Minibinder variants against a flagellar brake protein

The most distinctive feature of this site was a single glutamate on a helical stretch of the target, which drew several binder side chains at once: two tyrosines, a lysine and an arginine. Around it lay greasy patches and, further along, arginines. The target was a flagellar brake protein from a Bacillota bacterium, and the binder was a two-helix minibinder of 66 residues. Nothing described here was made or tested in a laboratory; structures and binding effects alike are computed predictions.

Target sequence: MGKSRLNIGQKVEIRTEPDGEVYASMIQELEAETVAISLPVLQGRYLLLQPGERVTVEFCSADAVYTFETVVVGRKKHGELSLLLLARPSAYKRKQRRELFRLPVVLPCSFRLRAAADPGGKSSKKFGGKIKDLSGRGLKLSTSCPVKINDVLIVSFALPGNEEQCFTLQGTVRWCEESEERMITAGVEFTEVSPEQEEQIINYIFAQQRQSLRLLRGRKND
Starting binder sequence: QEDGKSDDDQKQMIEYKVNRLKEMKKAGASRKELEAKKNKYVAIMSEYLSEENREKLIARLEEVIR

A model of the two together, with the target as the first chain:
Amino acid sequence: MGKSRLNIGQKVEIRTEPDGEVYASMIQELEAETVAISLPVLQGRYLLLQPGERVTVEFCSADAVYTFETVVVGRKKHGELSLLLLARPSAYKRKQRRELFRLPVVLPCSFRLRAAADPGGKSSKKFGGKIKDLSGRGLKLSTSCPVKINDVLIVSFALPGNEEQCFTLQGTVRWCEESEERMITAGVEFTEVSPEQEEQIINYIFAQQRQSLRLLRGRKND
Amino acid sequence: QEDGKSDDDQKQMIEYKVNRLKEMKKAGASRKELEAKKNKYVAIMSEYLSEENREKLIARLEEVIR
Repeated sequence: MGKSRLNIGQKVEIRTEPDGEVYASMIQELEAETVAISLPVLQGRYLLLQPGERVTVEFCSADAVYTFETVVVGRKKHGELSLLLLARPSAYKRKQRRELFRLPVVLPCSFRLRAAADPGGKSSKKFGGKIKDLSGRGLKLSTSCPVKINDVLIVSFALPGNEEQCFTLQGTVRWCEESEERMITAGVEFTEVSPEQEEQIINYIFAQQRQSLRLLRGRKND
Repeated sequence: QEDGKSDDDQKQMIEYKVNRLKEMKKAGASRKELEAKKNKYVAIMSEYLSEENREKLIARLEEVIR
């Protein structure tokens, strides 16, 4: 009816209390009255819920973080997967977008889609794109390649100002949207990034923010 | 308004650096190595942090080393 905000394969976060522990899950099925998710997990512990229990579901979109409250309807099995059934939400609440060490950029990149049967990705075709923002946890990708939620990408890019800061990182598409010009904009979360690589990206972001502040101060003094 | 968001960003960066030092400690870094990393973090961050947040960073990092 209206624009659905839920998509199969979307990562969601589950909690039972406003300040409680956050469990990770993923939307597996969407039906008219229910949403099926994987069993929520935190550090190897599953969140076991009975029908009638209330939960808050949180998910990220391109424009904001959204939440909704719902109830557990039941459980089902889909092959080897155990699924938790939730009632479809009647409304969404928009949270203020959280910006964690995020820098708007315009950086060229290349990437490959990693196939499940080809862990090295050597046979994958290379695609071009532009990075629209960068954080220690991921990036926003603009591309004409029709990437989808849960695609695993191997993204290669260089940070300006030091040609030796080249990165090739694995990430998973967490959301994507098609723009007016048949371009896909996708949020990619890094899934195999070393602590050192993450720190290098974060240091770059702070250095760029510092440089921007110095330029603004210089312009005022001129 | 702008100070609130900037202060939140500073606090998030402090937490990030503290957690990185904790991970170095878990990985078996010596006290000398941890002190050196703390000093480097303070030097890098001093231009970004308010005086209050700089003191908080130092105190938090020293707590990790202790």

The central glutamate was the target's Glu199. In the starting model, the binder's helix 1 met it with Tyr16, Lys17 and Arg20, while Tyr41 reached it from helix 2. Met13 sat against the target's Phe101, Ile202 and Phe206, and Gln12 against Leu100. Further along helix 2, Tyr48 covered Phe206 and Arg210, and Glu47 paired with Arg214. This design was the first current lead.

With histidine in place of Lys17, predicted binding weakened, and the lead was kept. On helix 1, Lys17 had formed a salt bridge with the target's Glu199 and a hydrogen bond to Asn203. The model could not place the variant reliably, so its new contacts are unknown. Histidine is mostly uncharged at neutral pH, which probably made it a poorer partner for Glu199.

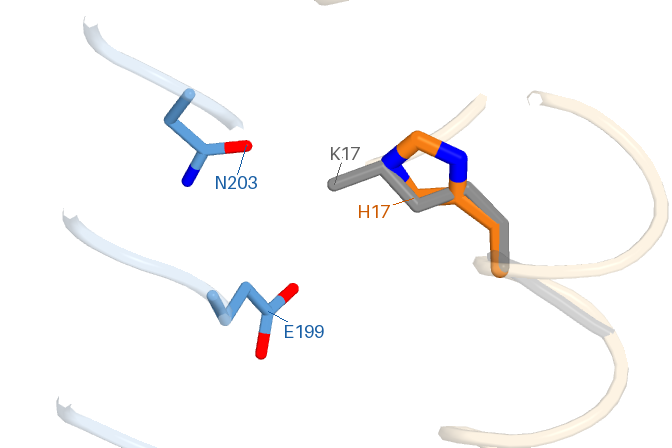
Histidine in place of the binder's Lys17, laid onto the earlier pose near the target's Glu199 and Asn203 (old side chain gray, new one orange, target residues blue). These views use one predicted model apiece and draw its polar contacts as dashes; the text goes by what most predictions agree on, which may be fewer bonds.

The predicted effect of threonine in place of Lys17 was reduced target engagement relative to the current lead, which stayed unchanged. The same salt bridge and hydrogen bond were at stake, and again no dependable placement emerged. Threonine is shorter and carries no charge, so it likely could not replace lysine's pairing with Glu199.

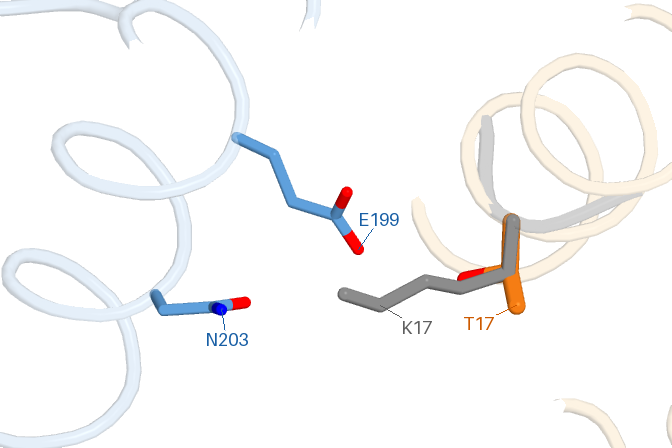
Threonine in place of the binder's Lys17, laid onto the earlier pose, with the target's Glu199 and Asn203.

With aspartate in place of Glu47 on helix 2, predicted binding stayed level, and the lead was not replaced. Glu47 had paired with the target's Arg214; the shorter aspartate kept the negative charge but lost that partner, making only marginal contact with Arg210. The salt bridge apparently contributed little to the prediction.

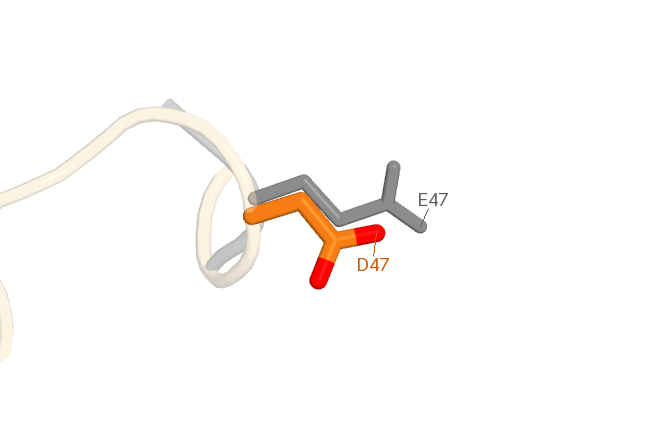
Aspartate in place of the binder's Glu47, with the old binder laid onto the new pose; no target residue lies close enough to be drawn.

Alanine in place of Glu47 made predicted binding no different, and the lead stood. This substitution removed the charge altogether, along with the salt bridge to Arg214, leaving a faint contact with Arg210. The level result again suggests that the model gave this pairing little weight.

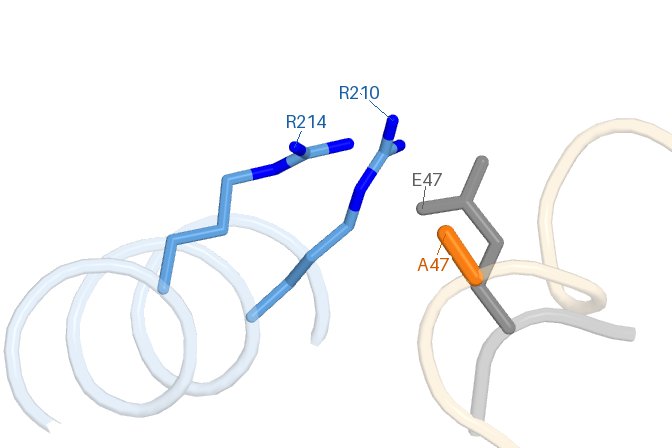
Alanine in place of the binder's Glu47, with the target's Arg210 and Arg214.

With leucine in place of Tyr16, the complex was predicted to be more loosely bound, and the lead was retained. Tyr16, on helix 1, had rested against the target's Glu198, Glu199 and Ile202, and its side chain had hydrogen-bonded to the backbone of Glu199. The variant had no trustworthy pose. Leucine could still offer a greasy surface to Ile202, but it has no polar group to replace the hydrogen bond, a likely part of the loss.

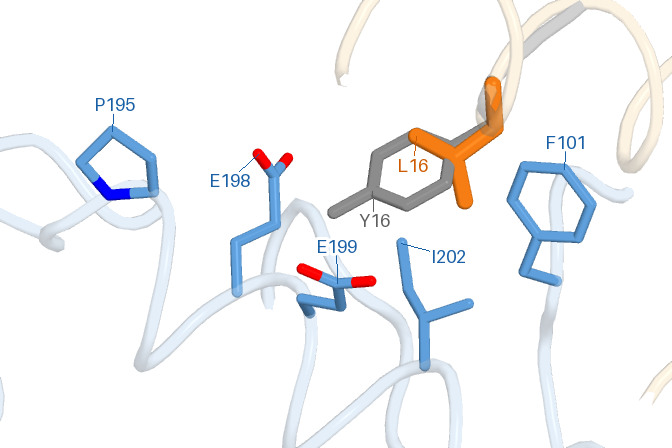
Leucine in place of the binder's Tyr16, laid onto the earlier pose, with the target's Phe101, Pro195, Glu198, Glu199 and Ile202.

With tryptophan in place of Tyr16, predicted binding weakened, and the lead did not change. Tryptophan kept an aromatic surface but was bulkier and lacked tyrosine's hydroxyl. Either difference could have disturbed the fit beside Glu199 and Ile202; without a reliable pose, the two could not be separated.

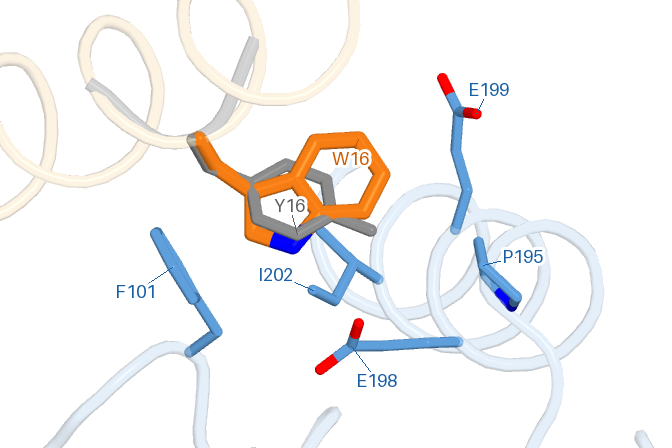
Tryptophan in place of the binder's Tyr16, laid onto the earlier pose, with the target's Phe101, Pro195, Glu198, Glu199 and Ile202.

The predicted effect of phenylalanine in place of Arg20 was reduced target engagement relative to the current lead, which remained in use. Arg20, on helix 1, had lain against the target's Pro195 and formed a salt bridge with Glu199. Phenylalanine might have suited the proline, but it could not answer the glutamate's charge, which probably mattered more. The variant's own contacts could not be read with confidence.

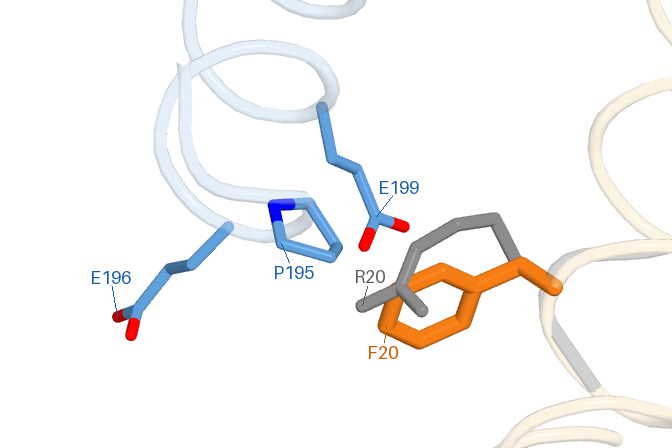
Phenylalanine in place of the binder's Arg20, laid onto the earlier pose, with the target's Pro195, Glu196 and Glu199.

With arginine in place of Tyr48 on helix 2, predicted binding fell, and the lead was kept. Tyr48 had covered the target's Phe206 and Arg210, and its side chain had hydrogen-bonded to the backbone of Phe206. The substitution gave up an aromatic ring and brought a positive charge towards Arg210, where repulsion is a plausible cause of the loss. The modelled placement was too uncertain to confirm it.

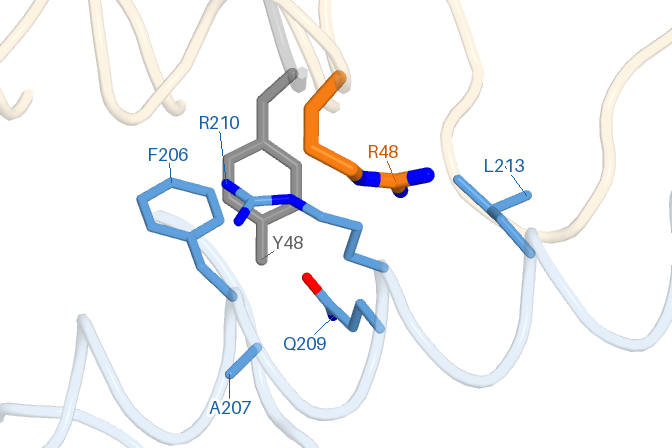
Arginine in place of the binder's Tyr48, with the target's Phe206, Ala207, Gln209, Arg210 and Leu213.

Glutamine in place of Arg20 made predicted binding weaker, and the lead was unchanged. Glutamine is polar, yet it has no charge with which to form the salt bridge to the target's Glu199. Like phenylalanine at this position, it left the model without a firm pose, consistent with a need for positive charge here.

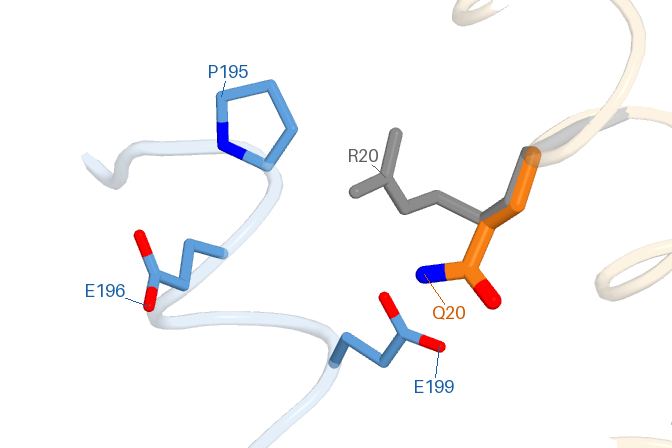
Glutamine in place of the binder's Arg20, laid onto the earlier pose, with the target's Pro195, Glu196 and Glu199.

With glutamate in place of Lys17, the complex was predicted to be more loosely bound, and the lead was retained. This substitution reversed the charge facing the target's Glu199, so attraction probably became repulsion. No settled arrangement was found for the new side chain.

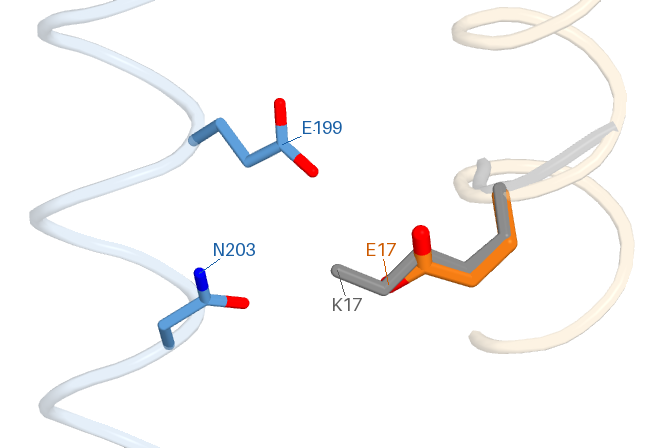
Glutamate in place of the binder's Lys17, laid onto the earlier pose, with the target's Glu199 and Asn203.

With asparagine in place of Tyr16, predicted binding weakened, and the lead stayed as it was. Asparagine can hydrogen-bond, but it is small and has no ring to cover the target's Ile202 and the neighbouring glutamates. Together with the leucine and tryptophan variants, this suggests that neither polarity, grease nor an aromatic ring was enough alone. The pose itself was unresolved.

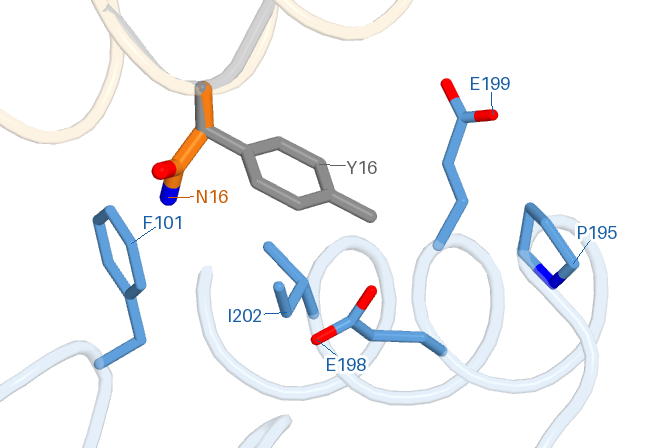
Asparagine in place of the binder's Tyr16, laid onto the earlier pose, with the target's Phe101, Pro195, Glu198, Glu199 and Ile202.

The predicted effect of phenylalanine in place of Ile44 was greatly improved target engagement relative to the current lead, and this variant became the new lead. Ile44, on helix 2, had made no steady contact with the target; Phe44 lay against Asn203. The larger aromatic side chain probably helped by covering more surface, though one new contact hardly accounts for so large a gain. The salt bridge between Glu47 and the target's Arg214 disappeared, in keeping with its small apparent weight earlier.

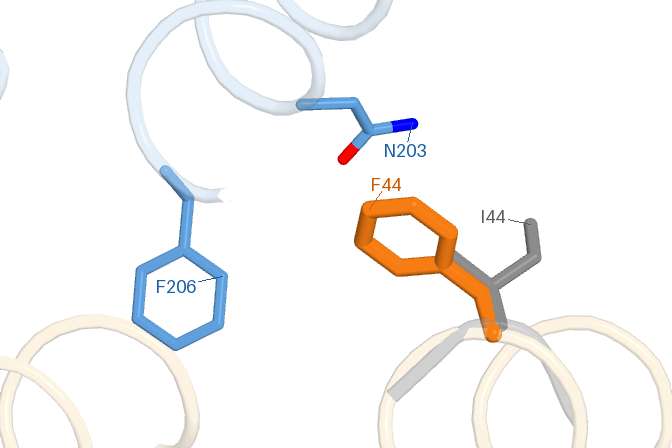
Phenylalanine in place of the binder's Ile44, with the old binder laid onto the new pose, near the target's Asn203 and Phe206.

With proline in place of Ser6, added to the Phe44 lead, predicted binding rose, and the variant was carried forward. Ser6, in the loop before helix 1, had hydrogen-bonded to the target's Arg210; Pro6 touched nothing steadily. The gains lay elsewhere: Asp7 paired with Arg210, Gln10 met Phe206, and Lys37 paired with Glu199, while Lys17 lost its salt bridge to Glu199. The improvement therefore probably came through these neighbours rather than through proline's own contacts.

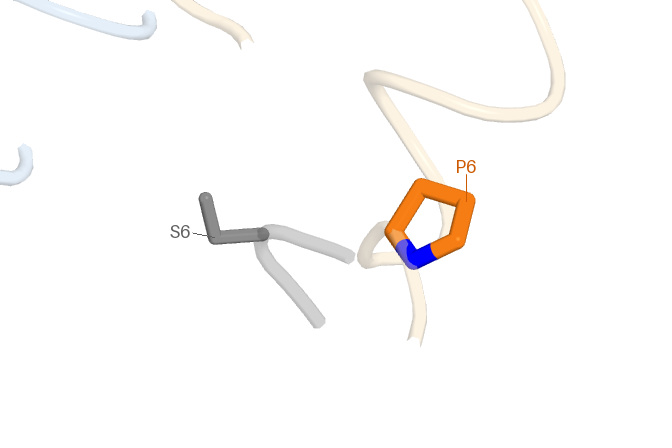
Proline in place of the binder's Ser6, with the old binder laid onto the new pose; no target residue lies close enough to be drawn.

Glutamate in place of Asp8 made predicted binding no different, and the Pro6, Phe44 lead stood. Asp8, near the start of helix 1, had no steady target contact, and the longer glutamate only grazed Ala62. With the charge unchanged and so little contact gained, a level result is unsurprising.

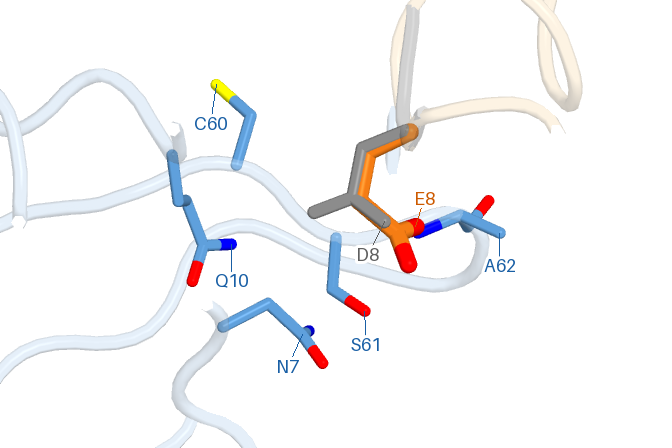
Glutamate in place of the binder's Asp8, with the old binder laid onto the new pose, near the target's Asn7, Gln10, Cys60, Ser61 and Ala62.

With arginine in place of Lys17, the complex was predicted to be much more loosely bound, and the lead was kept. Locally this looked favorable: Arg17 held the hydrogen bond to Asn203 and regained a salt bridge with Glu199. Elsewhere, however, Asp7 lost Arg210, Gln10 lost Phe206, and Tyr16 lost a hydrogen bond to Glu198. Arginine's greater bulk may have shifted the binder, but the contacts do not prove it.

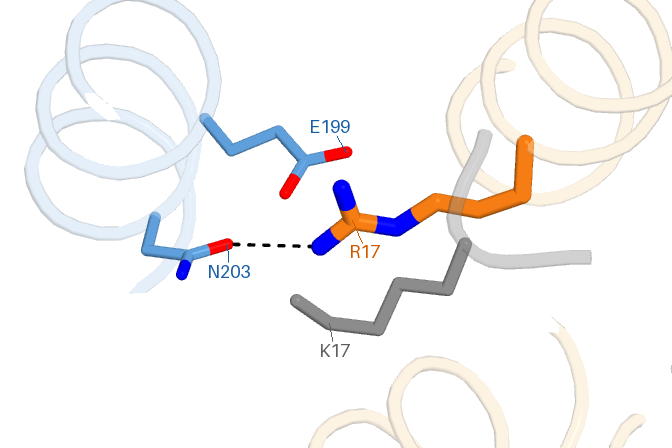
Arginine in place of the binder's Lys17, with the target's Glu199 and Asn203.

The best design overall was therefore the starting binder with proline at position 6 and phenylalanine at position 44, predicted to bind far better than the start.

Final binder sequence: QEDGKPDDDQKQMIEYKVNRLKEMKKAGASRKELEAKKNKYVAFMSEYLSEENREKLIARLEEVIR

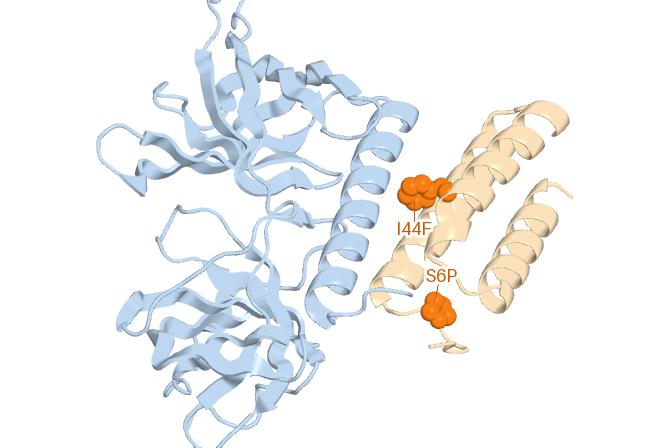
The whole final complex, with the target in pale blue, the binder in pale orange and the side chains that differ from the start as orange spheres.

The predictions favor a binder that surrounds the target's Glu199 with positive and hydrogen-bonding groups. Position 20 appears to need arginine's charge, and position 16 tyrosine's combination of ring and hydroxyl. Position 17 favored lysine over every alternative tried; the arginine result warns that matching charge is not sufficient. Lys37 and Tyr41 also engaged Glu199 in the final model, though neither was varied.

Around Phe206, the predictions favor aromatic and greasy cover: phenylalanine at 44, tyrosine at 48 and, judged from contacts alone, Met13 and Met45. Near Arg210, acidic residues such as Asp7 and Asp9 look suitable, whereas the arginine tried at 48 did not. Proline at 6 was favored in the presence of Phe44, but it was never tried without it. Positions 8 and 47 tolerated the few changes made there, so they seem better places for adjustment than the core. What the predictions advise against is negative charge at 17, loss of charge at 20, and judging a substitution only by the contacts it makes itself.